# Mutations in a nanobody designed against FliW

The target was the flagellar assembly factor FliW from Pirellulaceae.

Target sequence: MRIDTQRFGTITLDQDQLFLFPGGLVGMETLRAWALLPDPDNASVAWLQSASRGDRALPLISPRAFFEGYRVQVSQRELAALHLKPGAELYVLTTIAGHSGQLTTNLRSPIVLNLNRRLGCQVITENDHPVRHPLRSLTAKPARPAAVPTSILSASQPPIRRAA

Starting nanobody, numbered sequentially along the chain: QVQLQESGGGLVQAGGSLRLSCAASGRTSSLNAMGWFRQAPGKEREFVTAIALRYGSTNYADSVKGRFTISRDNAKNTAYLQMNSLKPEDTAVYYCAGGLLGYSANIRDYDYWGQGTQVTVSS

Predicted complex (target, then binder):
């Protein structure tokens, strides 16, 4: 499909590039189809672009690339939209807000993607994470493989795993 | 499902050049980035470079800036790594990587990996 976007111009989206958010996003609950697009200028930033509204896109980072030990504790109900099965591959992303030199990321309300099913949801963590956590730089620290795997979702989920 | 296949590795003298290729197959329209990591014996796999496939933006590790150039041919689903002015410390297994997010240096942002190709730079 083709869509005219405010930020990226006219783009072509393949079905493999779409994520369905059955409940939408906070403040945009009726917008349910979204695509991930890299930022053309910053390698650590991605955009969640609405496939139905070209003027709706959210800048995101991977918080585990910036904050070692970031964990998301959520109720089973909030995870139900993802249709999780054993071995699910999950991305956890957080929105960026603010101005140049004073950027923040919302660690309280991360976006969770089920890569296998191409489903997404935005959750509110049970952890006491800030909504406006400072980002001192948009350059992520290189992640190291942990000697002991850590989970970033604590409700009945196995640790998130990626190919080394 | 995306499969990645590297080619072009080998033995070269210090100061020489090599060109690596990585061909992607399968559900390649899902990829947002392709890149290269390398692993020398006894060391962790480290970021070398990556390119955003949609618009060609690049990211380079400091150790290779000015010597290595990444490019892509989207019609062939292939990324290329031109390595110039090679040094013995560039000796490693080079892995092609593909990701669904962006072109960051973070290894955890890459979902698909090739088998690796050996590059050996003799002094």
């Amino acid at each position: 499909m083709r869509i005219d976007t405010q930020r990226f111009g006219t783009i072509t989206l393949d079905q493999d590039q779409l994520f369905l958010f059955p409940g939408g996003l906070v403040g945009m609950e009726t917008l349910r189809a979204w695509a991930l697009l890299p930022d053309p200028d910053n390698a650590s930033v991605a955009w969640l672009q609405s496939a139905s509204r070209g003027d709706r896109a959210l800048p995101l980072i991977s918080p585990r690339a910036f904050f070692e030990g970031y964990r998301v504790q959520v109720s089973q109900r909030e995870l139900a939209a993802l249709h999780l099965k054993p071995g699910a591959e999950l991305y956890v992303l957080t929105t960026i807000a603010g101005h140049s030199g004073q950027l923040t990321t919302n660690l309280r309300s991360p976006i969770v993607l089920n890569l296998n099913r191409r489903l997404g949801c935005q959750v509110i963590t049970e952890n006491d994470h800030p909504v406006r956590h400072p980002l001192r730089s948009l350059t992520a620290k290189p992640a190291r493989p942990a000697a002991v795997p850590t989970s970033i979702l604590s409700a009945s989920q196995p640790p998130i795993r990626r190919a080394a | 499902q995306v499969q990645l296949q590297e080619s072009g590795g080998g033995l070269v003298q210090a100061g020489g050049s090599l060109r690596l290729s990585c061909a992607a197959s399968g559900r390649t329209s899902s990829l947002n980035a392709m890149g290269w990591f390398r692993q020398a014996p006894g060391k962790e796999r480290e970021f070398v470079t990556a390119i955003a496939l949609r618009y060609g933006s690049t990211n380079y590790a400091d150790s290779v800036k000015g010597r290595f150039t990444i490019s892509r041919d989207n019609a062939k689903n292939t990324a290329y790594l031109q390595m110039n002015s090679l040094k013995p410390e560039d000796t490693a297994v080079y892995y092609c990587a593909g990701g669904l997010l962006g072109y960051s240096a973070n290894i955890r942002d890459y979902d698909y990996w090739g088998q690796g190709t050996q590059v050996t730079v003799s002094s």

None of these binders was made or assayed, and all structures and effects on binding are computed predictions.

## Y110W

Y110W was predicted to come out level with the parent, initially the starting design. In the binder's third complementarity-determining region (CDR3), Y110 only grazed target R162, and tryptophan made no lasting contact. The exchange of aromatic rings was tolerated but not kept.

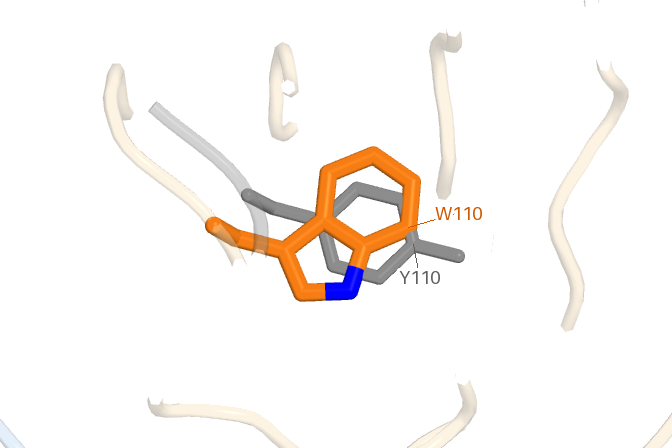
Y110W, with the old side chain gray and the new one orange; target residues, blue in the close-ups, are too distant to appear here. These views use one predicted model apiece and draw its polar contacts as dashes; some don't hold up in repeat predictions, and the text doesn't count them.

## Y110I

For Y110I, the prediction was a sharp fall in binding. The variant could not be placed reliably on the target, which the loss of a marginal contact with target R162 hardly explained. Since tryptophan had been accepted, an aromatic ring here may have supported the shape of CDR3.

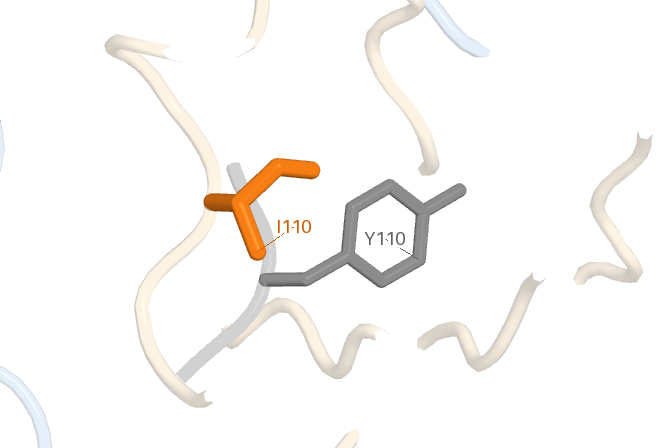
Y110I, with no target residue near enough to be drawn.

## R27N

Set against the parent, R27N was indistinguishable in predicted binding. In CDR1, R27 formed a salt bridge with target D16 but also lay near the like charge of target R118. Asparagine merely brushed target L115, while binder S29 gained a hydrogen bond to the D16 backbone. These changes may have cancelled out.

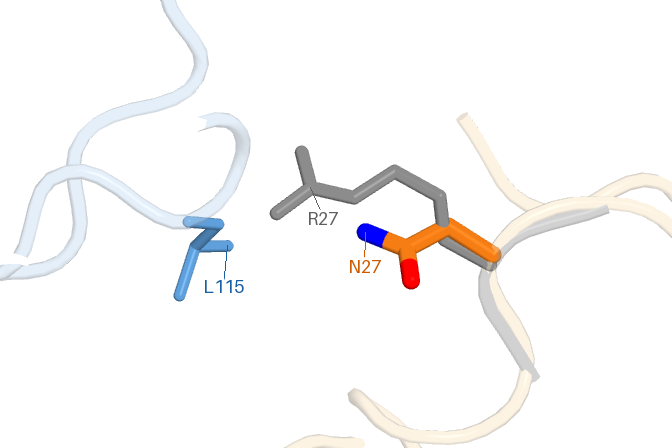
R27N beside target L115, with the old binder laid onto the new pose.

## Y55H

With Y55H, modelled binding probably persisted unchanged. In CDR2, Y55 rested against target P38 and P40. Histidine kept the P40 contact and hydrogen-bonded to the P38 backbone. Flat rings stack well against proline, which may be why either residue served.

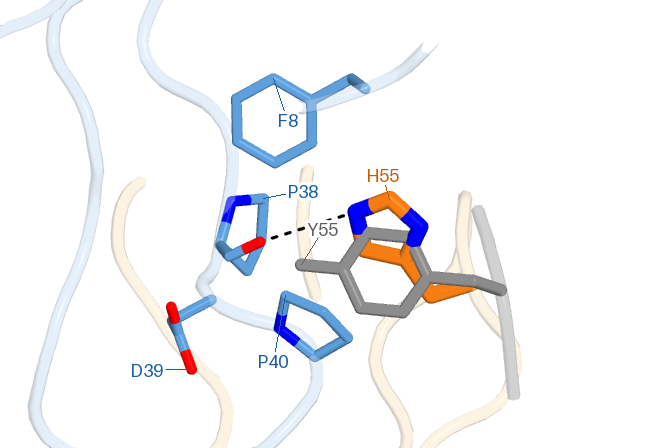
Y55H with target F8, P38, D39 and P40.

## S104G

The affinity prediction for S104G showed no departure from the parent. This CDR3 residue hydrogen-bonded to target A43 from backbone to backbone, and glycine preserved that bond. The serine side chain therefore appeared dispensable.

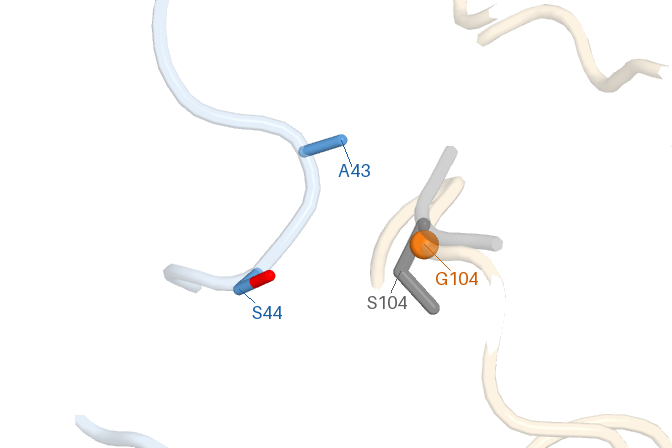
S104G with target A43 and S44.

## I107F

If tested, I107F would be expected to match the parent. In CDR3, I107 lay at the edge of contact with target A143. Phenylalanine settled against target P145, but binder N106 lost its contact with target A65, possibly offsetting the gain.

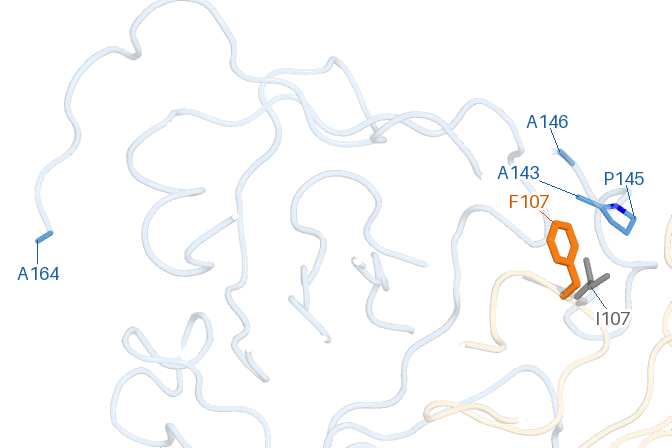
I107F with target A143, P145, A146 and A164.

## D109V

For D109V, predicted binding went up, and the variant became the parent. The CDR3 aspartate had formed a salt bridge with target R162, whereas valine lightly touched target S62, R64, A65 and Y91. Elsewhere, binder L100 gained contact with target L36, and binder S29 shifted toward target D16 as binder R27 lost its salt bridge there.

Valine's own contacts were too slight to explain the gain. One possibility is that a small nonpolar residue avoided the cost of stripping water from a carboxylate and let the neighbouring loop sit better.

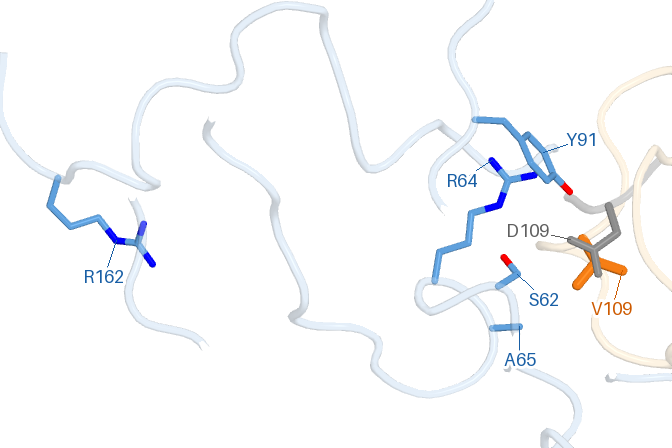
D109V with target S62, R64, A65, Y91 and R162.

## Y110V

Compared with the new parent, Y110V was far inferior in computed binding. Binder Y110 now skimmed target P149, and the valine variant yielded no dependable pose. Like isoleucine, valine is hydrophobic and β-branched, so hydrophobicity alone seemed unable to replace the ring.

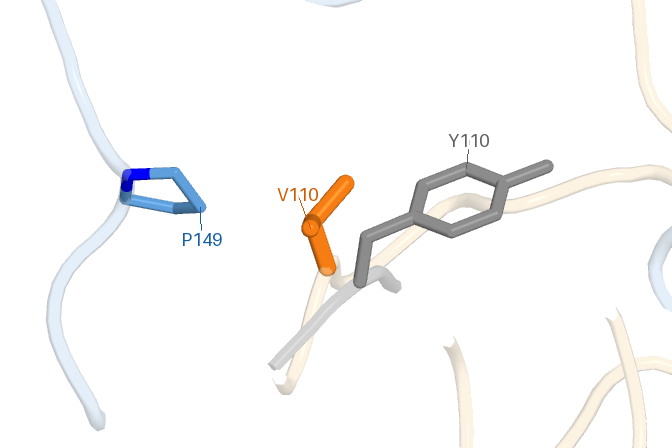
Y110V near target P149, with the variant laid onto the earlier design's pose.

## Y110Q

With Y110Q, binding probably deteriorated greatly, according to the prediction. Again no trustworthy complex emerged, although the tyrosine had offered only a faint contact with target P149. A flexible polar side chain thus did no better than the aliphatic ones, consistent with a structural role for the ring.

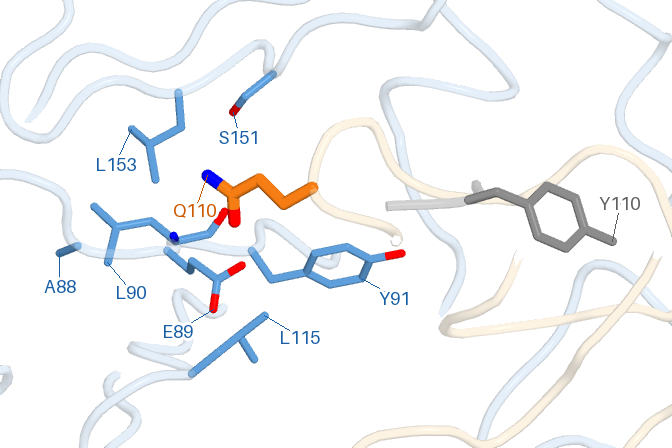
Y110Q laid onto the earlier design's pose, with target residues including E89, Y91 and L115.

## R54L

Predicted affinity for R54L did not depart from that of the parent. In CDR2, R54 hydrogen-bonded to the backbone of target T12 and lay against target L37. Leucine retained only a light touch on L37, but binder R108 gained a salt bridge with target E68. The T12 bond was apparently either minor or compensated.

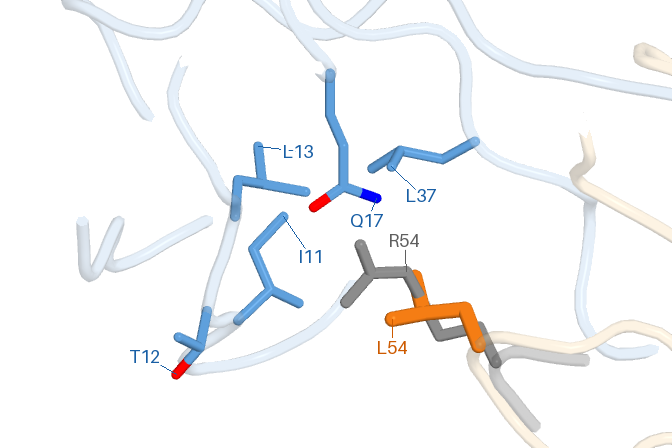
R54L with target I11, T12, L13, Q17 and L37.

## L101W

L101W was predicted to come out behind the parent. In CDR3, L101 nestled against target A46, S62, Y91 and L93. Tryptophan kept these contacts and added target L36, S44 and V45. However, binder L100 lost target L36, and target R64 lost both its hydrogen bond to the binder R108 backbone and its salt bridge with binder D111. The bulky indole may have displaced the rest of the loop at a cost greater than its added contact was worth.

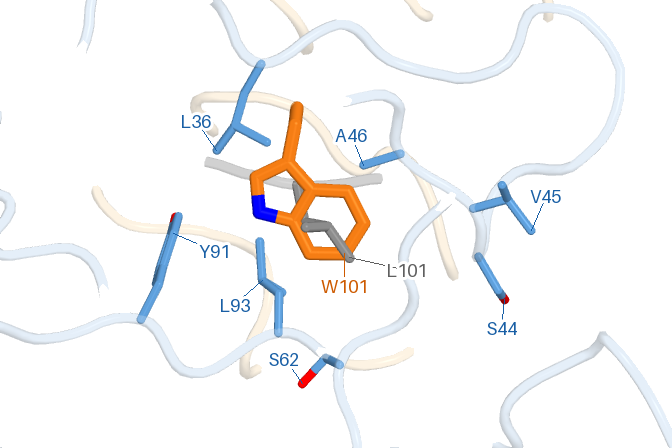
L101W with target L36, S44, V45, A46, S62, Y91 and L93.

## Y55S

For Y55S, modelled binding went down. Where the CDR2 tyrosine had covered target P38 and P40, serine scarcely reached P40, and binder Y103 also lost contact with target N42. Taken with the tolerated histidine, this suggested that the prolines needed a ring to cover them.

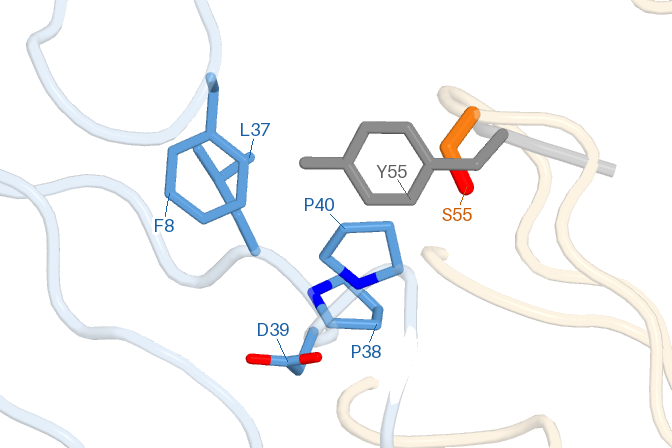
Y55S with target F8, L37, P38, D39 and P40.

## I107Y

Set beside the parent, I107Y could not be distinguished in predicted binding. Binder I107 rested on target P145. Tyrosine extended across target A143, R144 and P145 and hydrogen-bonded to the A146 backbone. These residues lie in a loop toward the target's C terminus, whose possible mobility could make extra contact of little value.

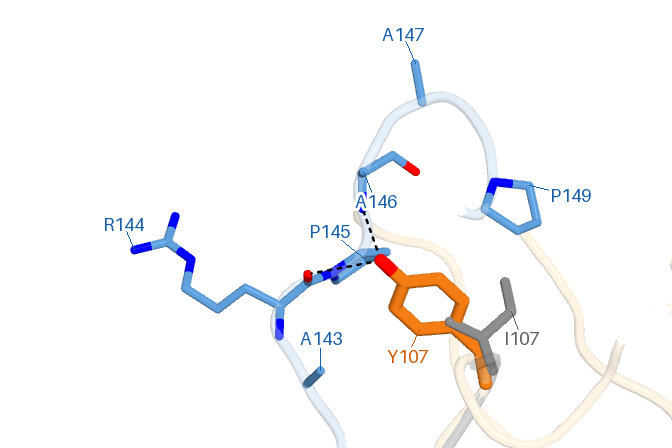
I107Y with target A143, R144, P145, A146, A147 and P149.

## R108Y

With R108Y, predicted binding probably deteriorated severely. In CDR3, R108 lay against target R64 and A143 and exchanged hydrogen bonds with R64, despite the nearby like charge of target R71. The tyrosine variant had no reliable placement. A rigid ring may have been unable to follow the path of the long, flexible arginine, although this mutation alone could not separate shape from charge.

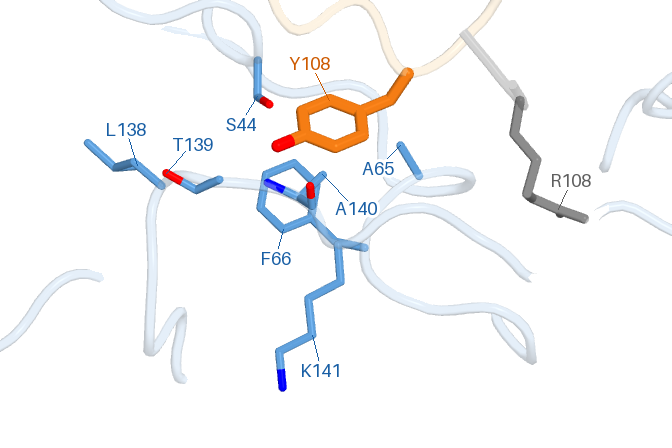
R108Y laid onto the earlier design's pose, with target residues including S44, A65, F66 and K141.

## I107V

The computed affinity of I107V remained in line with the parent's. The shorter side chain traded target P145 for A146, and binder R108 lost contact with target A143. With larger and smaller residues both tolerated, position 107 appeared to contribute little.

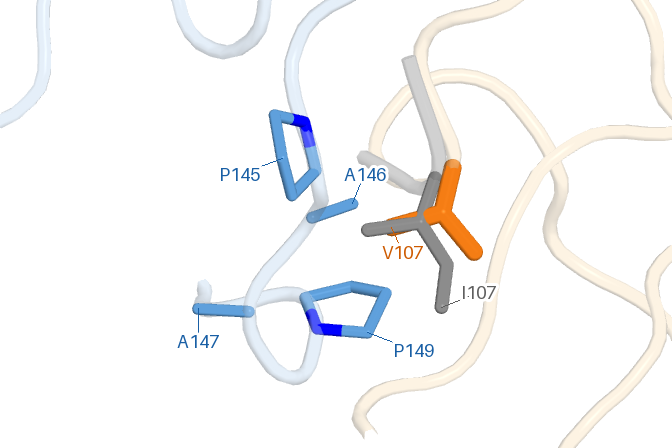
I107V with target P145, A146, A147 and P149.

## S57V

If tested, S57V would be expected to come out ahead, and it replaced the parent. In CDR2, S57 had hydrogen-bonded to the backbone of target P40, which valine only brushed. Binder Y55 gained a hydrogen bond to the target P38 backbone, and binder R108 gained contact with target A65 and a salt bridge with E68.

A nonpolar neighbour may have suited the proline better. The E68 bridge was unlikely to be the whole explanation, since it had also appeared with R54L without a predicted benefit.

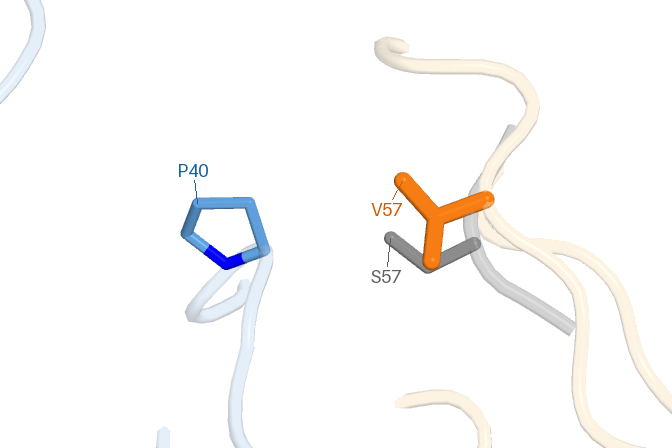
S57V beside target P40.

## R27T

For R27T, predicted binding was flat. In this parent, binder R27 formed a salt bridge with target E89 and touched N116, whereas threonine held no persistent contact. As with R27N, removing a salt bridge cost little, perhaps because exposed charge pairs compete with water.

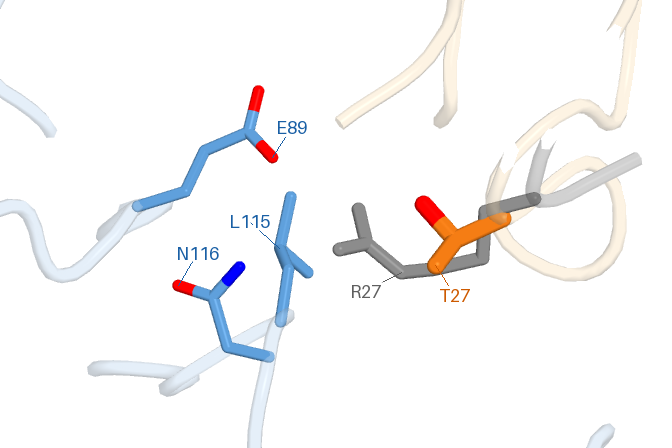
R27T with target E89, L115 and N116.

## G102F

Set against the parent, G102F was superior in predicted binding and was retained. The CDR3 glycine had only skirted target P38 and A43. Phenylalanine fitted against target S44, V45, A46, I61, S62 and L93, and binder L101 gained target L36 and L37 while giving up S62. Binder N32 lost its hydrogen bond to the L36 backbone.

The ring probably filled a largely hydrophobic space that glycine had left vacant. Tryptophan at position 101 had reached much of the same surface, suggesting that the position from which the bulk entered mattered.

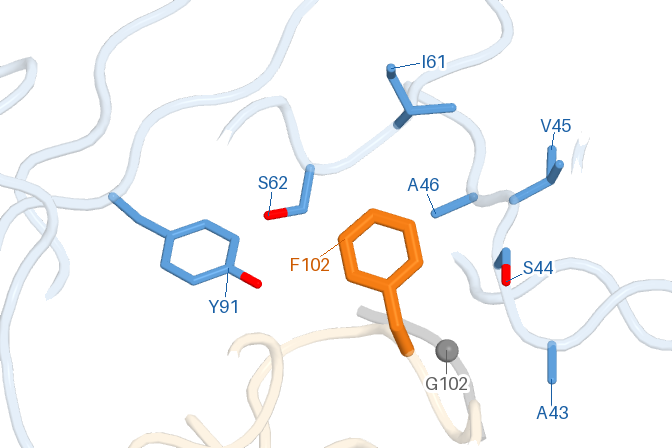
G102F with target A43, S44, V45, A46, I61, S62 and Y91.

## The resulting design

The best design, S57V+G102F+D109V, was predicted to bind far better than the starting nanobody, and its interface was modelled with confidence.

Final sequence: QVQLQESGGGLVQAGGSLRLSCAASGRTSSLNAMGWFRQAPGKEREFVTAIALRYGVTNYADSVKGRFTISRDNAKNTAYLQMNSLKPEDTAVYYCAGGLLFYSANIRVYDYWGQGTQVTVSS

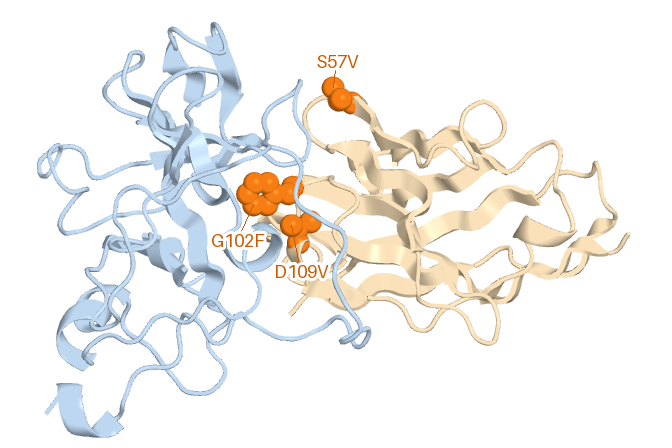
The final complex, with the target pale blue, the binder pale orange and the side chains that differ from the start as orange spheres.

## What FliW favored in a binder

The predictions favored a hydrophobic CDR3 centre, with binder L100, L101 and F102 covering target L36, L37, V45, A46, I61, Y91, L93 and L115. Leucine was preferred to tryptophan at position 101, and phenylalanine to glycine at 102. Binder Y103 and the backbone of residue 104 held the target loop from P38 to S44, although Y103 itself was never varied.

Beside target P38 and P40, the predictions favored a ring at binder position 55 and valine at 57. They also favored arginine at 108, near target R64 and E68, valine over aspartate at 109, and an aromatic residue at 110 despite its minimal target contact.

Binder positions 27, 54, 104 and 107 tolerated the mutations tried, with no predicted gain. The changes to avoid were a non-aromatic residue at 110, tyrosine at 108, tryptophan at 101 and serine at 55.